The starting design is a 69-residue minibinder that lays two helices and an N-terminal loop against a response regulator receiver from Skermanella.

Target: MQAISKIRLVHSRQAGPRPLEKPPSDKPEREPSSDVRILIVEDEAIPAMLLEEMVEDLGFLVCGKAVSGPGAVMAAEDYRPDLILMDIRLANGTDGIDAAVEIRQRWGIPSLFMSAFSDHATMTRAQAADPVGFVGKPYDDVRLRNALTAALKNMGLAEG

Starting design: PPSPFRRSPRYRRRLRRVLRRFKEFLKKHGHELSHEEKIDYSRQLIRLYRETGDDIFKEVIEVIKELLR

The two are predicted to dock like this:
């Protein structure tokens, strides 16, 4: 049984595989922030949809979403994001902080924590993940933009 | 209860766009949701309504109430 030929390039006659070497920019990918890949970790679907749209409207790429701490670890491995927007409290008692610590240790990927309300002990524990910042819920475009910009500057990925 | 804070016109347009898409999802596929999923979505919608004050949430909540009957 012959495998699918690895030399099918002879049939690939895409005249001008790059019809324009520099097509007009149709995406914010030309901006430094457009190259940043963000993983969203939020257990509630509607807040996750809203956050995704907001992040994209700000010019960042959402490379994936996860709904739990274990899911976040798996997604970080699979998607290799530059930054994780991590909800501190996730469903079923899973802890965003523990996931963020593991992801930081294993792949060096930093987290920007999202918190509705956290006592001082929770915020102190979150520092173990060496986070690049925090943003309080509920947030708007201004708060999220400011937090993301500061985080990216902290990481050396954007001018602040 | 404290009043929800106001959001920019851009935020409100995005909010309404997302919630209209979710409303259409519920109309088309809501019958496929478990009772627990419907309750969970209802809790999310009610909380977000309280936080934002946007009446789009009332529209979506009404759809989910019909699904819960």
């Amino acid at each position: 049984m012959q495998a699918i030929s690895k030399i099918r390039l002879v049939h690939s006659r895409q005249a001008g595989p790059r019809p324009l070497e520099k097509p007009p920019s149709d995406k914010p990918e030309r901006e430094p922030s457009s190259d940043v890949r963000i993983l969203i970790v939020e257990d509630e679907a509607i807040p996750a949809m809203l956050l995704e749209e907001m992040v994209e409207d700000l010019g960042f790429l959402v490379c994936g979403k996860a709904v739990s701490g274990p899911g976040a670890v798996m997604a970080a491995e699979d998607y290799r994001p530059d930054l994780i927007l991590m909800d501190i409290r996730l469903a079923n008692g899973t802890d965003g902080i523990d996931a963020a610590v593991e992801i930081r240790q294993r792949w060096g990927i930093p987290s920007l924590f999202m918190s509705a309300f956290s006592d001082h002990a929770t915020m102190t524990r979150a520092q173990a993940a060496d986070p690049v910042g925090f943003v309080g819920k509920p947030y708007d475009d201004v708060r999220l933009r400011n937090a993301l910009t500061a985080a990216l500057k902290n990481m050396g990925l954007a001018e602040g | 209860p404290p009043s929800p804070f106001r959001r920019s016109p851009r935020y409100r347009r995005r909010l309404r766009r997302v919630l209209r898409r979710f409303k259409e999802f519920l109309k088309k596929h809501g019958h496929e949701l478990s009772h627990e999923e419907k309750i969970d979505y209802s809790r999310q919608l009610i909380r977000l309504y309280r936080e934002t004050g946007d009446d789009i949430f009332k529209e979506v909540i009404e759809v989910i109430k019909e699904l819960l009957r």

The binder's first helix covers the target's Ile46, Met49, Leu50 and Met54, with arginines reaching Glu53, Asp57 and Asp141. Its second helix meets target residues 44 to 47, and its loop lies by Pro138 and Tyr139. All structures and binding effects here are computational predictions, with no experimental measurement behind them. Each mutant is compared with the template, the best design so far. Substituted residues belong to the binder, and their contact partners to the target.

## Positions 15 and 44

The first mutant has phenylalanine in place of Leu15, which rests on Leu50, and arginine in place of Gln44, which touches Glu44 and hydrogen-bonds to the backbone of Ala45 and Ile46. Its predicted affinity trails the template's by far. Phe15 still meets Leu50, but the binder shifts and Arg44 finds no stable partner. The glutamine's lost hydrogen bonds are a plausible cause.

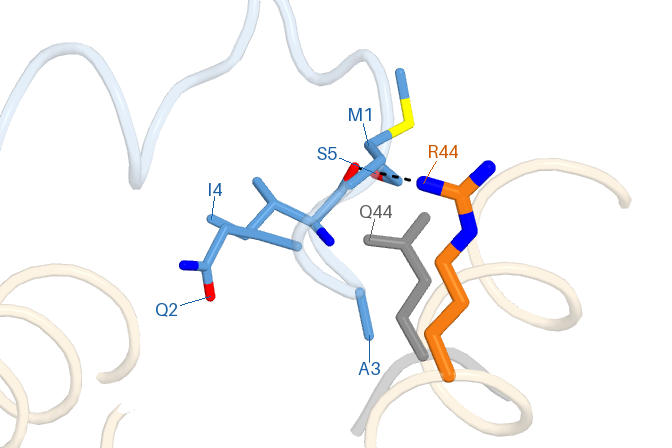
Arginine (orange) in place of Gln44 (gray, overlaid), with target residues Met1 to Ser5 in blue. These views use one predicted model apiece and draw its polar contacts as dashes; the discussion ignores those that don't recur across predictions.

## Positions 11 and 44

Glutamine in place of Tyr11, which lies against Met54, accompanies arginine in place of the backbone-bonding Gln44. This mutant shows greatly reduced predicted binding. It cannot be placed reliably on the target, so contacts offer no explanation, although arginine at 44 is common to both losses.

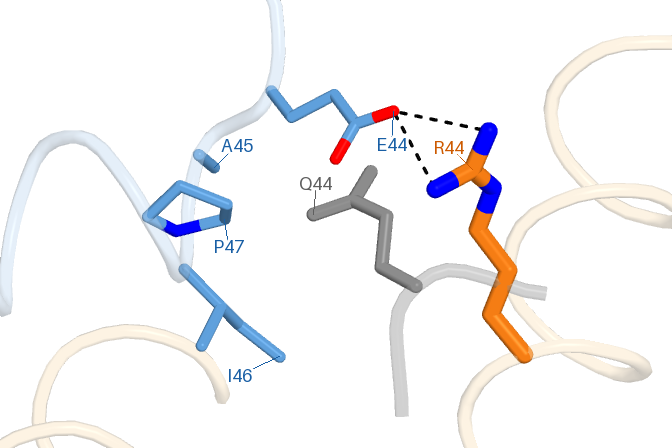
Arginine in place of Gln44, with the target's Glu44 to Pro47.

## Positions 5, 6 and 12

Here isoleucine stands in place of Phe5, which touches Pro138, with asparagine in place of Arg6 and tyrosine in place of Arg12, neither arginine having a regular partner. With these substitutions made, the binder is expected to bind better, and it becomes the template. In a shifted pose, Ile5 spans Pro138, Tyr139 and Asp140, while the Asn6 backbone hydrogen-bonds to Asp140; Tyr12 makes no lasting contact. A closer fit between the two loops may account for the gain.

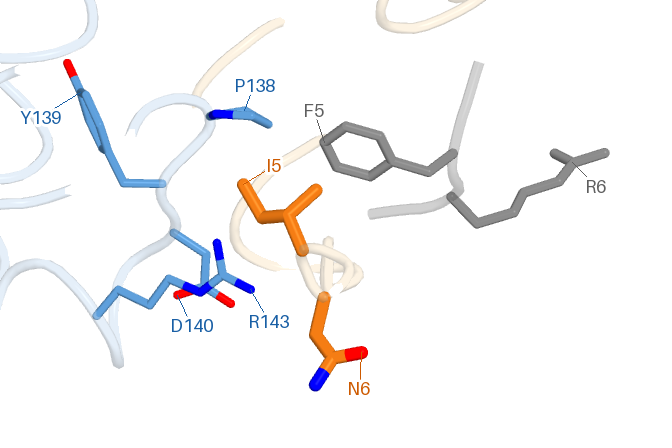
Isoleucine in place of Phe5 and asparagine in place of Arg6, beside the target's Pro138 to Asp140.

## Positions 2, 3 and 17

Valine in place of Pro2 and tryptophan in place of Ser3 alter two unengaged residues, while lysine in place of Arg17 alters salt bridges to Glu53 and Asp57. Computed affinity falls steeply. Val2 grazes Lys137 and Trp3 settles against Pro47, Leu50, Leu51 and Tyr139, but Lys17 bridges only to Glu53, and the binder's Tyr11 leaves Met54. The bulky tryptophan may win its contacts by displacing the helices.

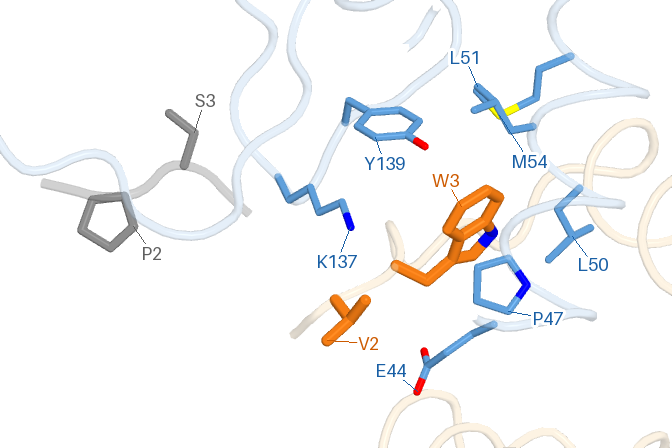
Tryptophan in place of Ser3 and valine in place of Pro2, near the target's Pro47, Leu50, Lys137 and Tyr139.

## Positions 2, 25 and 47

This mutant carries asparagine in place of Pro2 and leucine in place of Phe25, both previously without steady contacts, and asparagine in place of Arg47, which pairs with Glu44. The affinity these confer is predicted to lie far below the template's. Leu25 reaches Met49, but neither asparagine engages, and the binder's Gln44 loses both backbone hydrogen bonds. Removing the salt bridge may loosen the second helix.

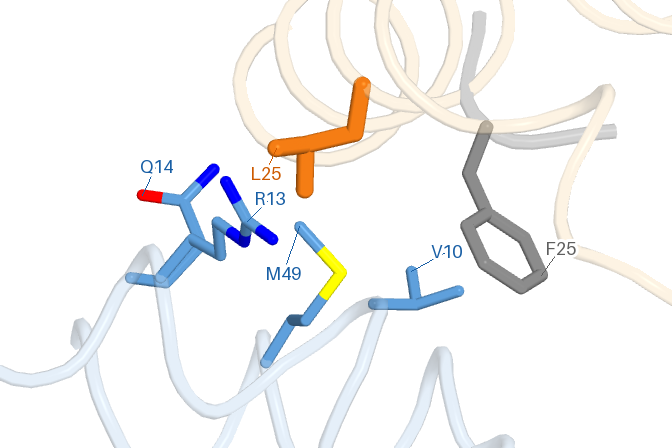
Leucine in place of Phe25, with the target's Val10, Arg13, Gln14 and Met49.

## Positions 10 and 17

Valine in place of Arg10, which brushes Asp141, comes with glutamate in place of Arg17, the partner of Glu53 and Asp57. The mutant shows much weaker modelled binding. No dependable pose emerges, but a carboxylate facing two acidic residues would probably be repelled.

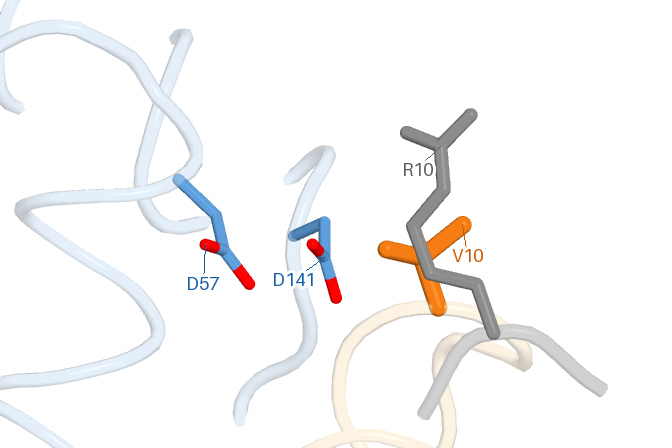
Valine in place of Arg10, overlaid on the template's pose near the target's Asp57 and Asp141.

## Positions 5 and 44

Valine in place of Ile5 shortens the residue spanning Pro138 to Asp140, and asparagine in place of Gln44 shortens the one bonded to Ala45 and Ile46. So changed, the binder is predicted to bind worse. Val5 retains only Pro138, and Asn44 only Glu44. Asparagine keeps the amide but seems too short to reach the target's backbone.

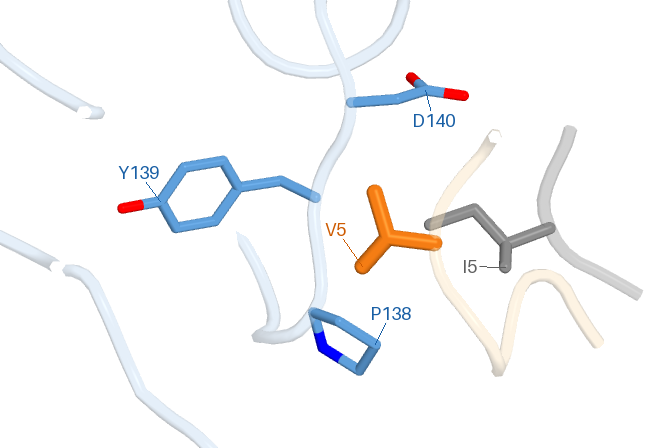
Valine in place of Ile5, beside the target's Pro138 to Asp140.

## Positions 18 and 22

Phenylalanine stands in place of Val18, which contacts Met49, Leu50 and Glu53, and leucine in place of Phe22, which covers Ile46 and Met49. With this pair, predicted affinity falls. Phe18 adds Ile46, but Leu22 gives up Met49, and the binder's Leu19 and Leu48 slip off Ile46. Moving bulk along the helix apparently disturbs the neighboring packing.

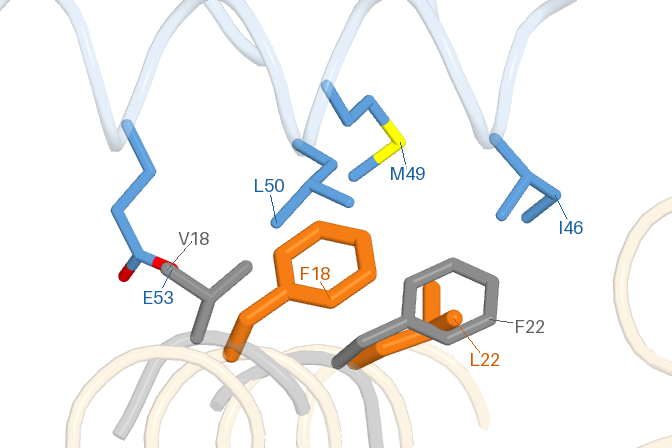
Phenylalanine in place of Val18 and leucine in place of Phe22, against the target's Ile46, Met49, Leu50 and Glu53.

## Positions 15 and 22

Serine in place of Leu15 and tyrosine in place of Phe22 put hydroxyls on residues that cover Leu50, Ile46 and Met49. The expected affinity lags far behind the template's. Ser15 loses the target, and Tyr22 only skims Ile46. This nonpolar patch probably offers little to compensate for burying a polar group.

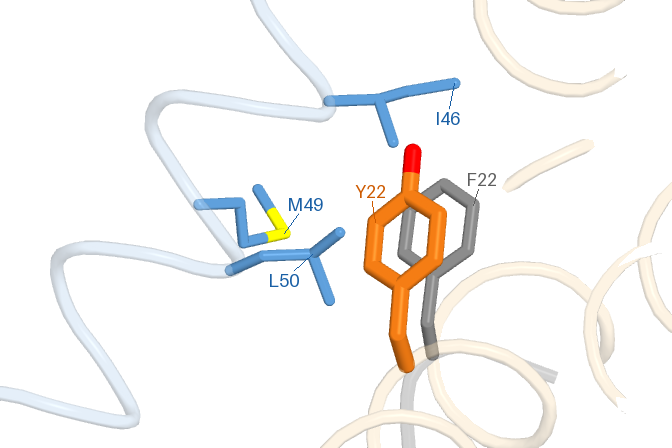
Tyrosine in place of Phe22, near the target's Ile46, Met49 and Leu50.

## Positions 2 and 11

Leucine in place of the unengaged Pro2 is combined with valine in place of Tyr11, the neighbor of Met54. This mutant shows sharply reduced computed binding. Leu2 stays free, while Val11 meets Asp140 instead of Met54. Valine may be too short for that methionine, though losing the proline could also matter.

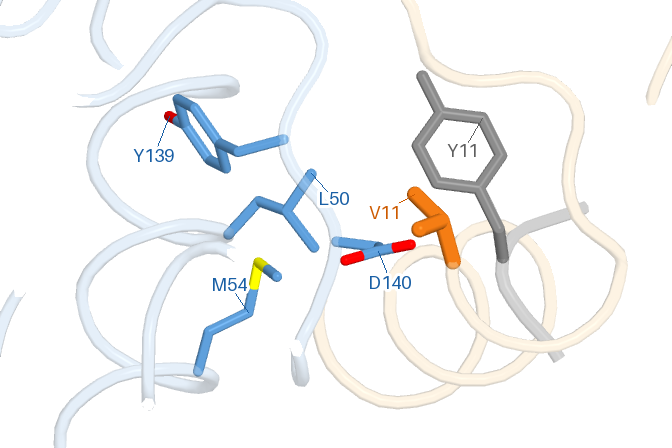
Valine in place of Tyr11, with the target's Leu50, Met54, Tyr139 and Asp140.

## Positions 11, 37 and 41

The substitutions are histidine in place of Tyr11, which contacts Met54, alanine in place of the unpartnered Glu37, and aspartate in place of Tyr41, which contacts Ile46. If all three are made, the binder is expected to bind far worse. His11 disengages, Ala37 grazes Ser5 and Arg8, and Asp41 pairs with Arg8. The new salt bridge seems poor compensation for the packing of two tyrosines.

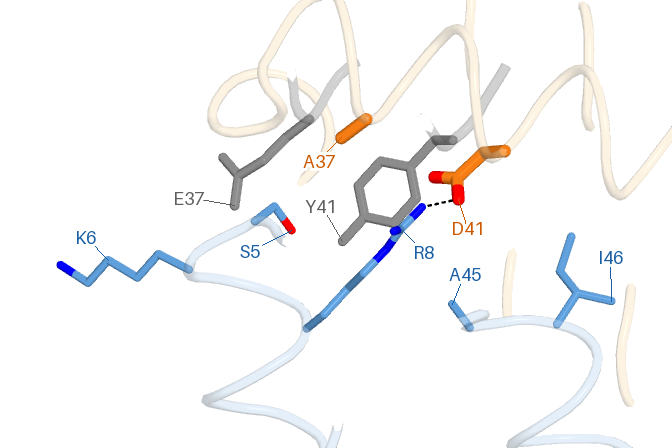
Aspartate in place of Tyr41 and alanine in place of Glu37, near the target's Ser5, Arg8 and Ile46.

## Positions 3 and 14

Proline in place of the unengaged Ser3 accompanies alanine in place of Arg14, which lies on Glu53 and Met54 and bridges to Asp57 and Asp141. Predicted affinity rises, making this mutant the template. Pro3 brushes Arg143 and Ala14 touches only Glu53, but the binder's Ser8 now hydrogen-bonds to Asp141 and its Tyr11 reaches Leu50. The smaller side chain may let the helix settle closer, or the proline may steady the loop.

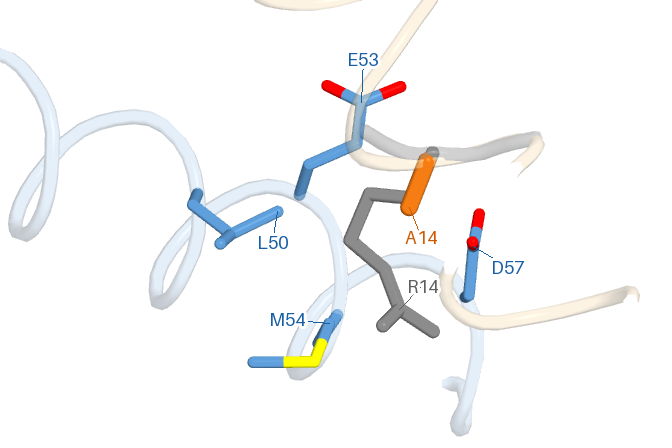
Alanine in place of Arg14, with the target's Leu50, Glu53, Met54 and Asp57.

## Positions 5 and 18

This mutant has arginine in place of Ile5, now touching only Pro138, and leucine in place of Val18, which meets Met49, Leu50 and Glu53. Its modelled affinity trails the template's. Arg5 makes no lasting contact, and Leu18 trades Glu53 for Ile46, which the binder's Leu48 leaves. Charge may suit the proline surface poorly, and extra bulk at 18 again appears disruptive.

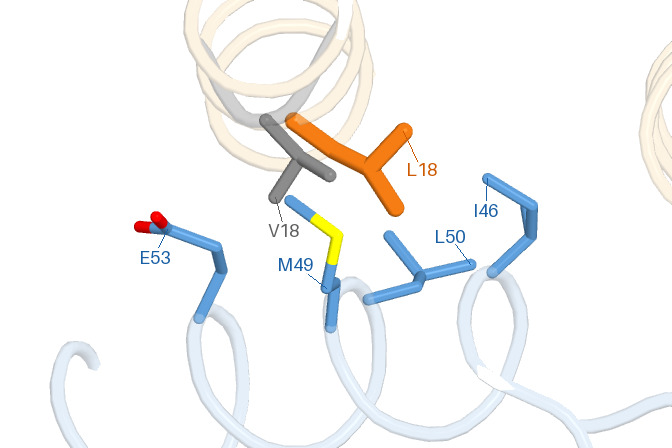
Leucine in place of Val18, against the target's Ile46, Met49, Leu50 and Glu53.

## Positions 14 and 44

Tyrosine in place of Ala14, which touches Glu53, is paired with arginine in place of Gln44, still bonded to Ala45 and Ile46. The mutant shows greatly diminished predicted binding, and its pose is too uncertain to interpret. Every loss of Gln44 coincides with a decline, although none tests it alone.

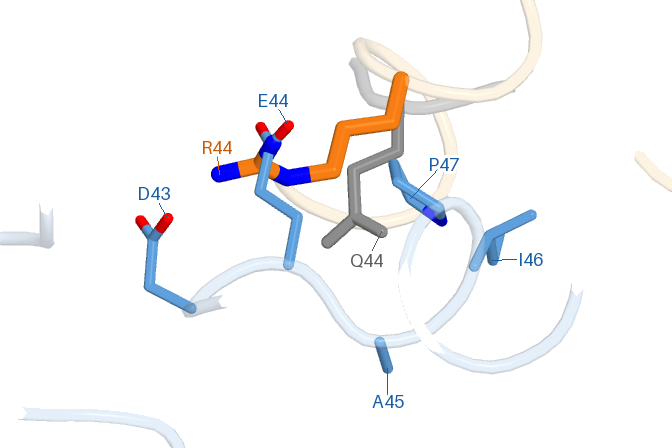
Arginine in place of Gln44, overlaid on the template's pose beside the target's Asp43 to Pro47.

## Positions 7 and 10

Phenylalanine stands in place of Arg7, which by now only grazes Asp140, and glycine in place of Arg10, which skims Asp57 and Asp141. With both made, the binder is predicted to bind better and becomes the template. Phe7 lies across Pro138, Tyr139 and Asp140, while Gly10 just brushes Asp141. The binder's Ser8 and Tyr11 gain backbone hydrogen bonds to Asp140 and Asp141, respectively, suggesting a snugger approach to this target loop.

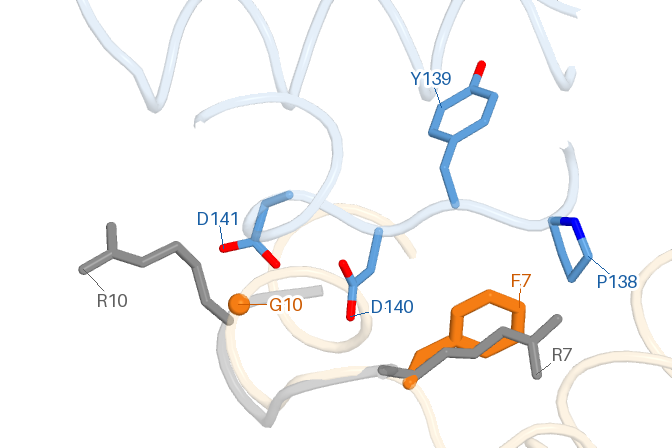
Phenylalanine in place of Arg7 and glycine in place of Arg10, beside the target's Pro138 to Asp141.

## Positions 5 and 7

Phenylalanine in place of Ile5, which touches Pro138, and arginine in place of Phe7, which spans Pro138 to Asp140, restore two starting residues. Computed affinity stays about where it was, and the template is kept. Phe5 holds Pro138, whereas Arg7 merely skims its three neighbors. Gly10 may therefore underlie the preceding gain, or Phe5 may compensate for the lost ring.

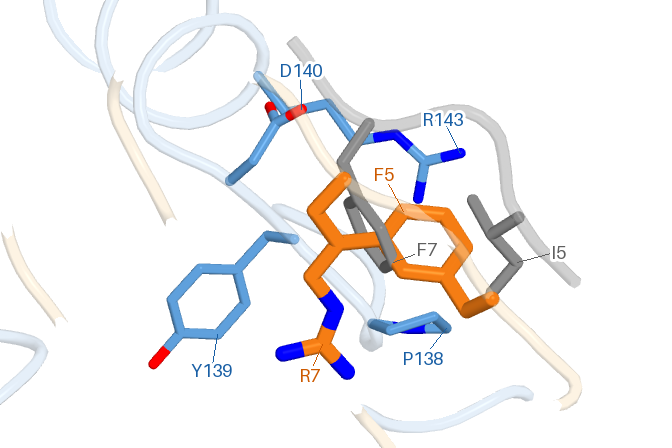
Arginine in place of Phe7 and phenylalanine in place of Ile5, near the target's Pro138 to Asp140.

## The final design

The best design carries Pro3, Ile5, Asn6, Phe7, Gly10, Tyr12 and Ala14. It is predicted to bind far better than the starting design, with a confidently modelled interface.

Final design: PPPPINFSPGYYRALRRVLRRFKEFLKKHGHELSHEEKIDYSRQLIRLYRETGDDIFKEVIEVIKELLR

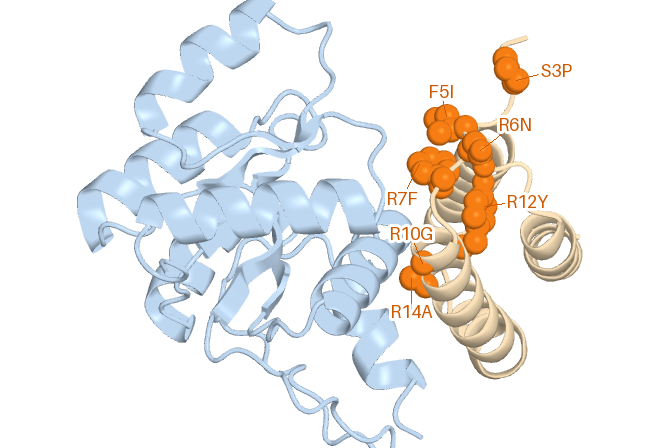
The final complex, with the target pale blue, the binder pale orange and the substituted side chains as orange spheres.

Although no substitution is tested alone, the predictions favor nonpolar cover for the target's Ile46, Met49, Leu50 and Met54, supplied by the binder's Tyr11, Leu15, compact Val18, Phe22, Leu45 and Leu48. Around that patch they favor a glutamine at binder position 44, long enough to reach the target's backbone, and arginines at 17, 21 and 47 facing the target's Glu53, Asp57 and Glu44. The target's loop from Pro138 to Asp141 appears to suit isoleucine or phenylalanine at binder position 5 and hydrogen bonds from Ser8 and the Tyr11 backbone, with small residues at 10 and 14 perhaps allowing a close approach.

The predictions disfavor arginine or asparagine at binder position 44, an acid at 17, added bulk at 18, hydroxyls at 15 and 22, and replacement of Tyr11 or Pro2. Extra contacts and salt bridges appear to be worth little when they unsettle the surrounding packing.